Editing a minibinder against a DUF5666 domain

The surface that the binder covered was a patch of β-strands and flanking loops on a DUF5666 domain-containing protein from Nitrospirota. Hydrophobic side chains lay across the strands, with acidic and basic residues around them. The binder was a helical protein of 93 residues, whose third helix made most of the contacts. All structures and binding effects described here were computed rather than measured, and may be mistaken.

Target sequence: MPYFILCVSLILYGLSLNPSALADEILPIAKIMEHPADYQAKVVIVEGRASEVMELPPRFRVHRCAGGPVYDAQLFMLQDQSGSIQVGVAGACKPNAMRPVVENERVRIRGVAVADEKDPRGIPIIYADAIDRVTP

Starting binder sequence: SKLEELFDMLKEALSLLSNIDVNDPEEIEAGREELAEKMRDIRDVYYEVEENLSDEDVKLFEMANISIYQIFYQAKKVFGEEFAELLKELMGF

This is the structural model for those sequences.
Amino acid sequence: MPYFILCVSLILYGLSLNPSALADEILPIAKIMEHPADYQAKVVIVEGRASEVMELPPRFRVHRCAGGPVYDAQLFMLQDQSGSIQVGVAGACKPNAMRPVVENERVRIRGVAVADEKDPRGIPIIYADAIDRVTP
Amino acid sequence: SKLEELFDMLKEALSLLSNIDVNDPEEIEAGREELAEKMRDIRDVYYEVEENLSDEDVKLFEMANISIYQIFYQAKKVFGEEFAELLKELMGF
């Protein structure tokens, strides 16, 4: 049954590439900056220190949060030992969805890397989906 | 769609900024004028999209806001804070 063995091998290979395990692997920022096409529209995990944190006031009415609190969107630089990249965080309702990043905070970012495929000198950005604080 | 057009325009503005030779004063001056022209066009499309924005597109439109602030950040680096503030005022931000 070579077809059955091949199918089982593909399933085991897929299990070895468990998305949780791959998603937990921290990528050096330089990999993204040096090879943007390889990471375009891919989920990445990066870890580093946030700096130059900008609060982006919501352009939409706060009533989209049903009268509850609104967290501003943010744009900041994330720096690890290998390089730096911009990270964007959409605004959020509810206090604990994505607690705002603070200047000099060490964070782990899961998000989608986006670069201009037509411009190799383009400026990549990560649109964050999850933010974890890394305690000292 | 108009939202896709908006993202294409934002990408072009960011590409302009990333390709300016900061050691060439003529490129800086020409780039500043070109960016101002692009931002006026972006403004018109941006507010057209906002006016017609469906609930399902809200998340993507928030990403457009982030990209516009990315332009302000890069414009500040290349042209200085005064020009970045002028772009911000031009956009109504």

Each variant was made from the best design so far, called the working design, and compared with it. Edited positions always belong to the binder.

The first variant was Tyr46→Lys + Leu53→Thr + Asn65→Arg + Gln70→Asn. Tyr46 and Asn65 had met the target's Arg59, Leu53 had grazed its Arg64, and Gln70 had contacted its Gln86 and Ile125. The predicted effect on binding was strongly negative. No reliable pose emerged. Placing positive charges near Arg59 may have hurt, though no edit could be singled out.

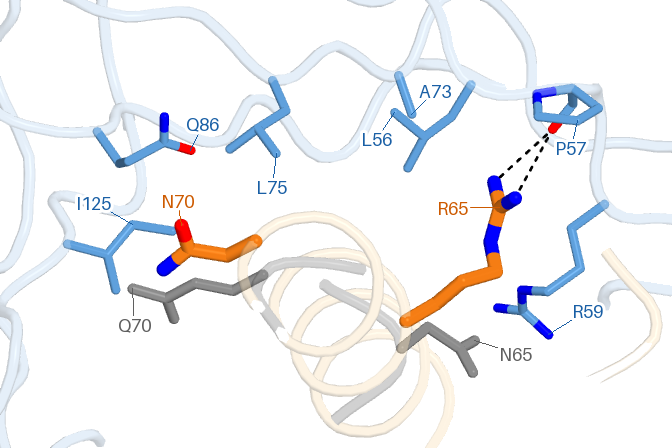
Gln70→Asn and Asn65→Arg near the target's Arg59, Gln86 and Ile125, with old side chains gray, new ones orange and target residues blue. Only one of the repeated predictions is pictured each time, with dashes for its possible hydrogen bonds; the text goes by what most predictions agree on, which may be fewer bonds.

In Asn19→Ser + Gln74→Leu, Asn19 had hydrogen-bonded to the target's Asp119 and Arg121, and Gln74 to its Gln86. The computed verdict was reduced binding. The complex could not be modelled with confidence, perhaps because serine has less reach and leucine's side chain cannot hydrogen-bond.

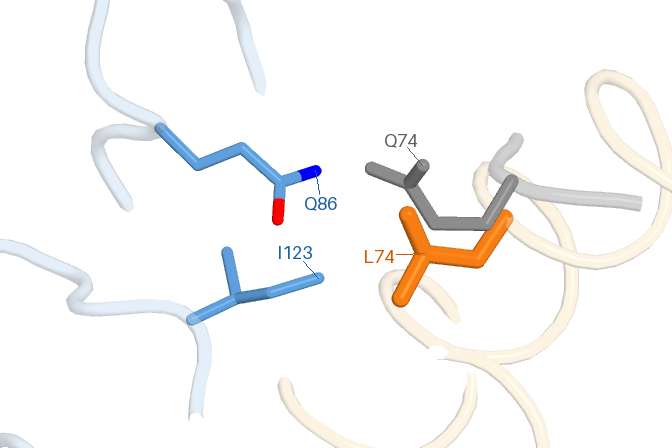
Gln74→Leu with the target's Gln86 and Ile123.

Next came Ser18→Asn + Glu50→Ala + Tyr73→Trp + Phe93→Tyr. Ser18 had bonded to the target's Asp119, Glu50 and Phe93 had lain by its Arg59, and Tyr73 had bonded to its Glu52 while covering Met54 and Met77. This variant was predicted to bind far less strongly than the working design. Without a dependable pose, the cause remained open.

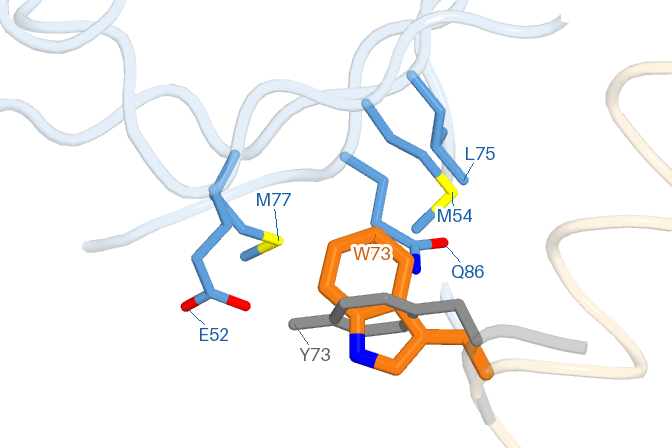
Tyr73→Trp among the target's Glu52, Met54 and Met77.

Ser18→Thr added a methyl group to a residue that bonded to the target's Asp119 and touched its Ile123. The binder's modelled hold on the target was much weaker. No convincing pose was found. Threonine keeps the hydroxyl, so its branched shape may have fitted poorly in this particular setting.

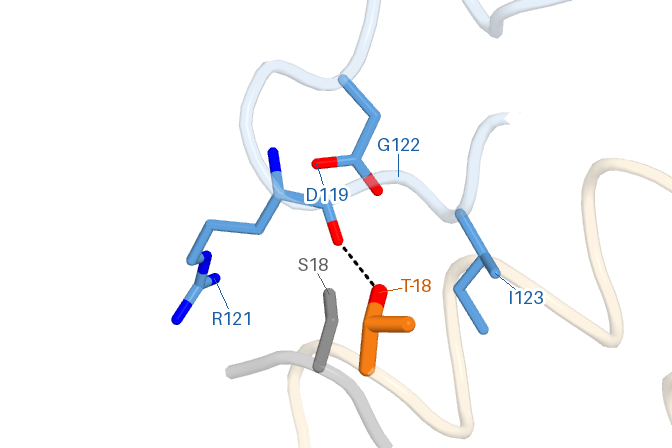
Ser18→Thr beside the target's Asp119, Arg121 and Ile123.

Phe93→Tyr changed the binder's last residue, which rested against the target's Arg59. Predicted recognition of the target was far poorer than in the working design. The binder's placement became uncertain, and the original contact did not explain why a hydroxyl cost so much.

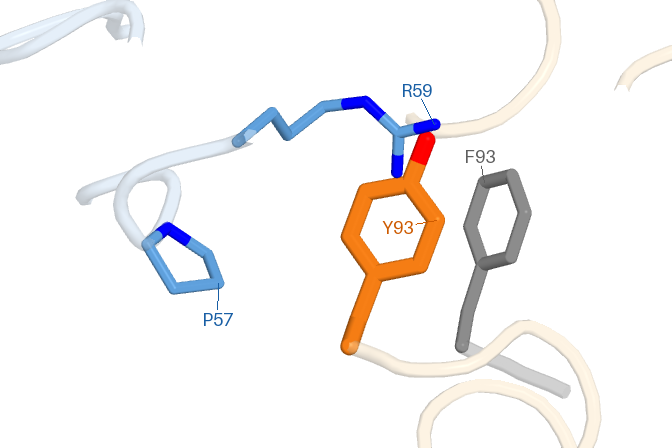
Phe93→Tyr near the target's Pro57 and Arg59.

Glu62→Thr replaced a side chain lying against the target's Phe60. Versus the working design, this variant was probably much the weaker binder. It gave no trustworthy pose. Threonine is shorter, uncharged and less suited to helices, any of which could have mattered.

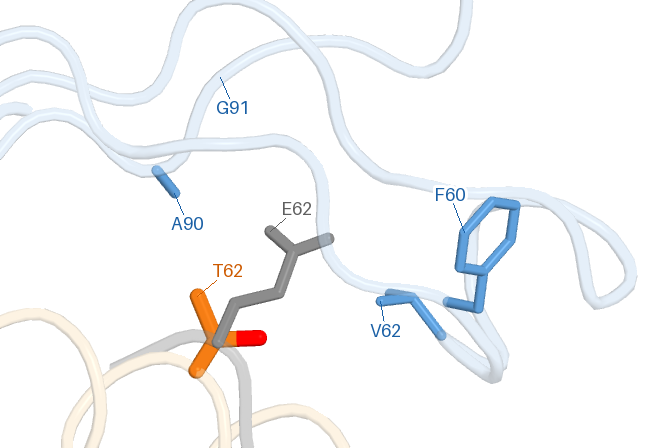
Glu62→Thr with the target's Phe60 and Ala90.

Ser67→Asp altered a hydrogen-bond partner of the target's Tyr127. The computed effect on binding was sharply negative. No pose could be relied on. A carboxylate is costly to shield from water, which may have made it unsuitable here.

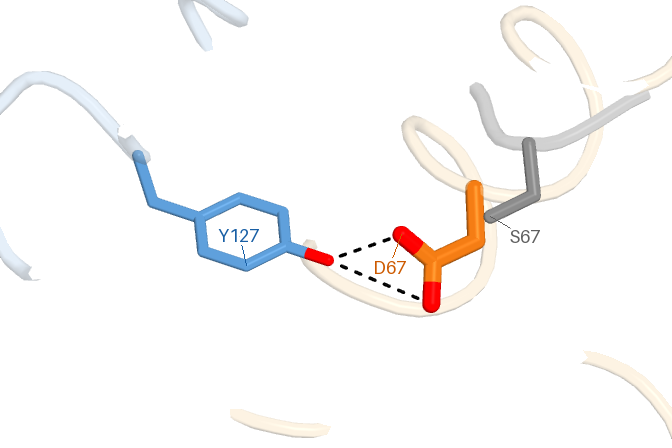
Ser67→Asp beside the target's Tyr127.

Tyr47→Glu exchanged a residue that hydrogen-bonded to the target's Arg59. The predicted verdict was greatly reduced binding. No clear complex formed in the model. Although glutamate can pair with arginine, the loss of a bulky, largely nonpolar side chain may have counted for more.

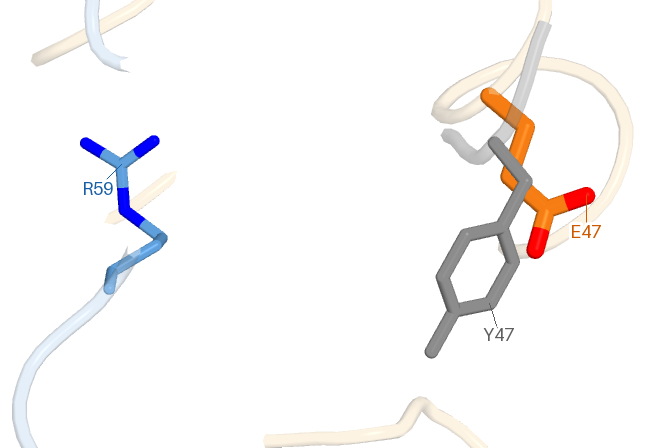
Tyr47→Glu beside the target's Arg59.

In Lys11→Trp + Tyr73→Val, Lys11 had touched the target's Asp116, and Tyr73 had spanned its Glu52, Met54, Met77 and Gln86. Binding was predicted to be far weaker than in the working design. The pose was unresolved. Valine could hardly cover the same surface, and tryptophan offers aspartate no countercharge, so either edit could have been responsible.

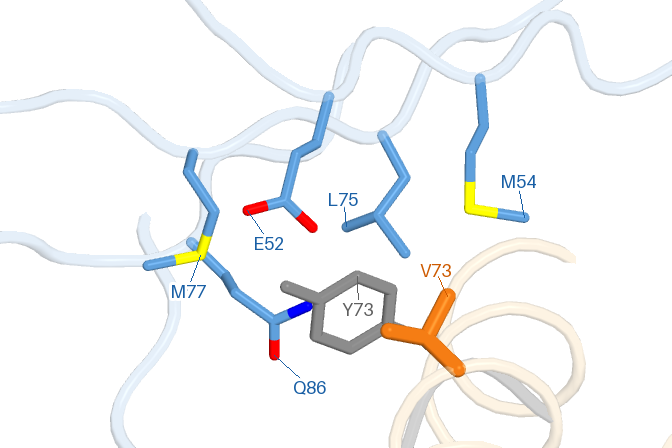
Tyr73→Val, laid onto the earlier design's pose, with the target's Glu52, Met54 and Met77.

Lys11→Arg + Tyr46→Phe changed the neighbor of the target's Asp116 and a hydrogen-bond partner of its Arg59. The binder's predicted hold on the target was stronger. Arg11 formed a salt bridge with Asp116, despite lying near the target's positive Lys118, while Phe46 made no steady contact. Arginine's broad charged group plausibly helped, though the edits were not separated. Both entered the working design.

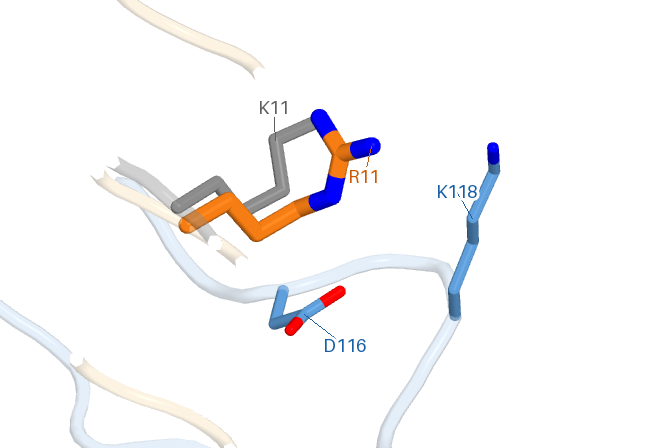
Lys11→Arg with the target's Asp116 and Lys118.

Glu62→Arg reversed the charge of a residue now touching the target's Phe60 and Ala90. Modelled recognition of the target was poorer than in the working design. Arg62 kept the Ala90 contact but left Phe60 and sat close to the target's Arg64, suggesting repulsion. Glu62 stayed.

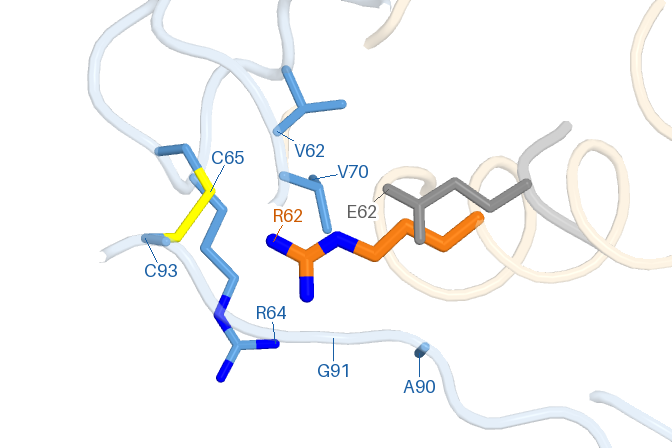
Glu62→Arg near the target's Arg64 and Ala90.

Asn19→His replaced a residue bonded to the target's Asp119 and Arg121. Against the working design, this variant was probably the stronger binder. His19 kept the Asp119 bond and lay against Arg121 without bonding to it. Elsewhere, the binder's Glu62 gained a salt bridge with the target's Arg64, and its Ser67 and Gln70 bonded to the target's Tyr127 and Pro124 backbone, respectively. The benefit may therefore have come partly from small adjustments across the interface. His19 was carried forward.

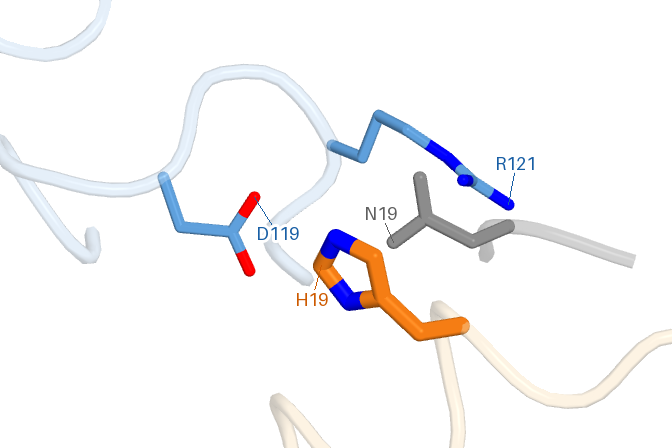
Asn19→His with the target's Asp119 and Arg121.

In Glu4→Ala + Leu17→Val + Glu50→Arg + Glu56→Tyr, only Glu50 had made steady contact, a salt bridge with the target's Arg59. The predicted effect on binding was negative. Arg50 rested against the target's Phe60, and several contacts along the binder's third helix disappeared. Losing the salt bridge was a plausible cause, although the other edits could have affected the binder's fold.

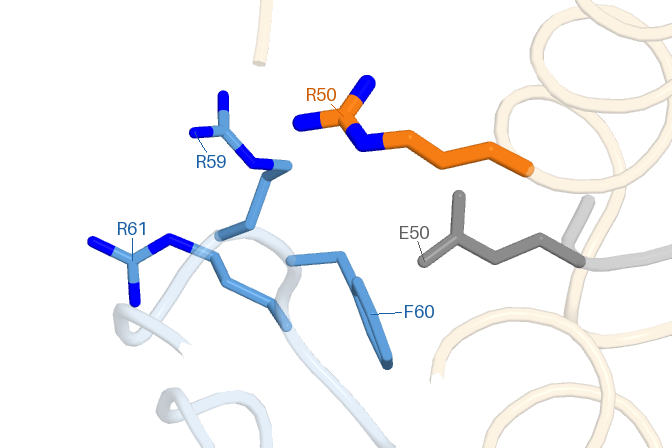
Glu50→Arg by the target's Arg59, Phe60 and Arg61.

Asn65→His changed a residue leaning on the target's Arg59. The computed verdict was essentially unchanged binding. The ring kept that contact and also reached the target's Leu56, apparently too little to matter by itself. The working design stayed as it was.

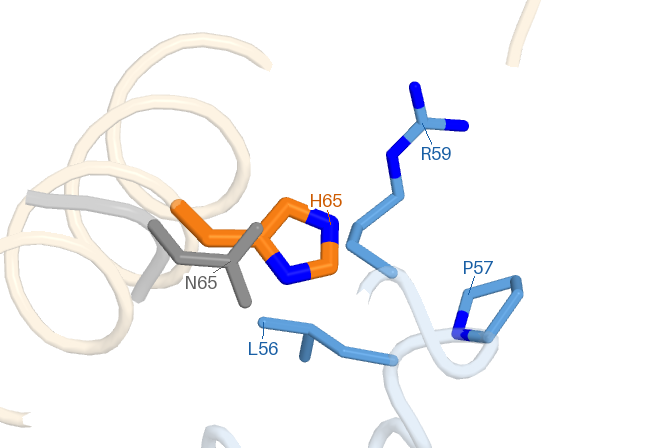
Asn65→His with the target's Leu56, Pro57 and Arg59.

Ser18→Thr + Asn65→His + Ser67→Asn + Gln70→Arg followed. On the target, Ser18 had bonded to the Arg121 backbone, Asn65 had touched Arg59, Ser67 had bonded to Tyr127, and Gln70 to Gln86 and the backbone of Ile123 and Pro124. The variant was predicted to bind more strongly than the working design, and replaced it.

The pose shifted. Thr18 bonded to the target's Asp119, His65 bonded to its Arg61 and touched Leu56 and Phe60, and Asn67 retained the Tyr127 bond. Arg70 lay along the target's Leu75 and Ile125 while bonding to Gln86 and the Ile123 backbone, a role suited to a long chain with a polar tip. Thr18 alone had been harmful in the starting design, and His65 alone neutral, so their value may have depended on their surroundings. No single edit could be credited.

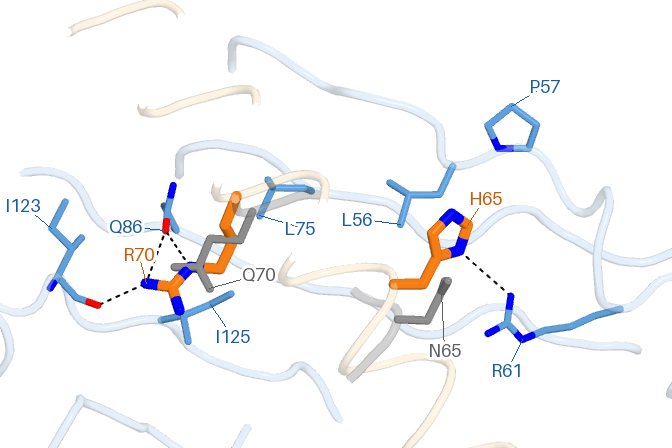
Gln70→Arg and Asn65→His with the target's Leu56, Arg61, Leu75, Gln86 and Ile125.

In Phe46→Arg + Glu62→Arg + Tyr73→Trp + Gln74→Leu, the old residues had touched, respectively, the target's Phe60, Ala90, the patch around Glu52, and Ile123. The binder's modelled hold on the target was weaker. Arg46 bonded to the target's Arg59 backbone, Arg62 moved to Phe60, and Leu74 stayed against Ile123. Trp73 kept the Glu52 bond but lost the target's Met77, and the binder's His65 and Ile66 both left the target's Leu56. Poorer hydrophobic packing and extra positive charge near a basic loop were plausible causes.

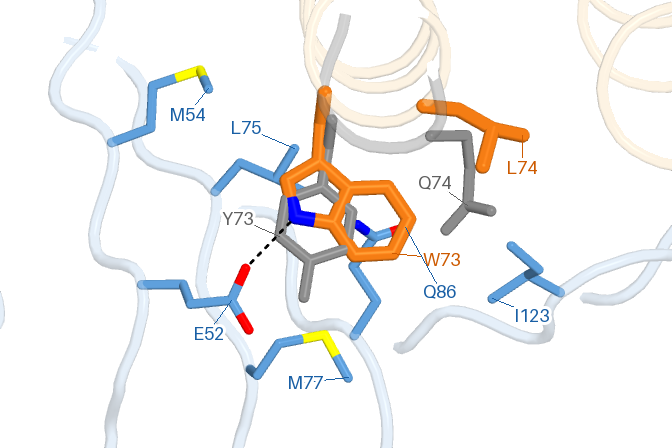
Tyr73→Trp and Gln74→Leu with the target's Glu52, Met54, Met77 and Ile123.

In Tyr47→Leu + Phe61→Tyr + His65→Tyr + Asn67→Trp, Tyr47 had grazed the target's Arg59 and Phe61 had made no steady contact. His65 had bonded to the target's Arg61, and Asn67 to its Tyr127. Predicted recognition was about equal to that of the working design. Tyr61 reached the target's Arg59 and Val62, and Tyr65 bonded to its Pro57 backbone, while Leu47 and Trp67 made only glancing contact. Gains and losses may have cancelled, and the edits were not kept.

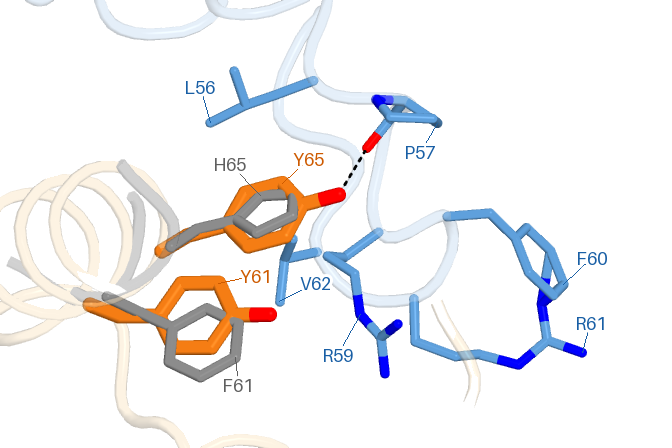
His65→Tyr and Phe61→Tyr along the target's Leu56, Pro57, Arg59 and Val62.

The best design overall thus carried Lys11→Arg + Ser18→Thr + Asn19→His + Tyr46→Phe + Asn65→His + Ser67→Asn + Gln70→Arg. It was predicted to bind far better than the starting design, with a confidently modelled interface.

Final binder sequence: SKLEELFDMLREALSLLTHIDVNDPEEIEAGREELAEKMRDIRDVFYEVEENLSDEDVKLFEMAHINIYRIFYQAKKVFGEEFAELLKELMGF

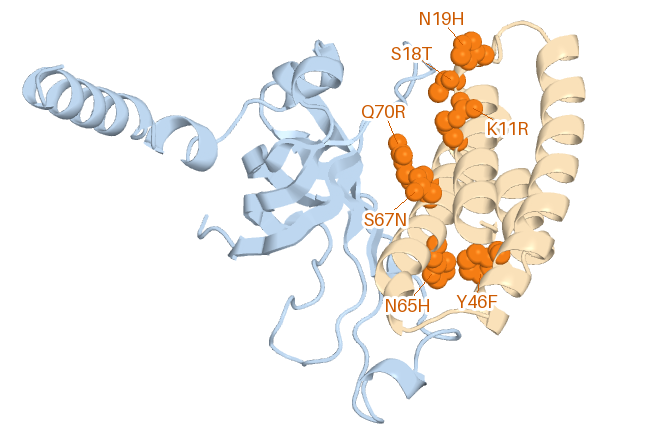
The final complex, with the target pale blue, the binder pale orange and side chains that differ from the start as orange spheres.

The predictions favored a binder whose third helix covered the target's strands with nonpolar surface and polar tips. That meant hydrophobic Met63 and Ile66 against the target's Tyr127, aromatic Tyr69 and Tyr73 over its Met54, long Arg70 reaching its Gln86, and Lys77 paired with its Glu52. Position 67 suited a small, neutral hydrogen-bonding residue, while position 65 accepted several polar or aromatic ones. On the first helix, they favored Arg11 opposite the target's Asp116, hydroxyls at 15 and 18 for its Asp119, and His19 against its Arg121, with threonine at 18 succeeding only alongside other edits.

The predictions disfavored Thr or Arg at binder position 62, acids at 47 and 67, and Tyr at 93. Less certainly, since these changes came in combinations, they argued against replacing Tyr73 or Gln74, and against adding positive charge at 46 or 50 beside the target's arginine-rich loop.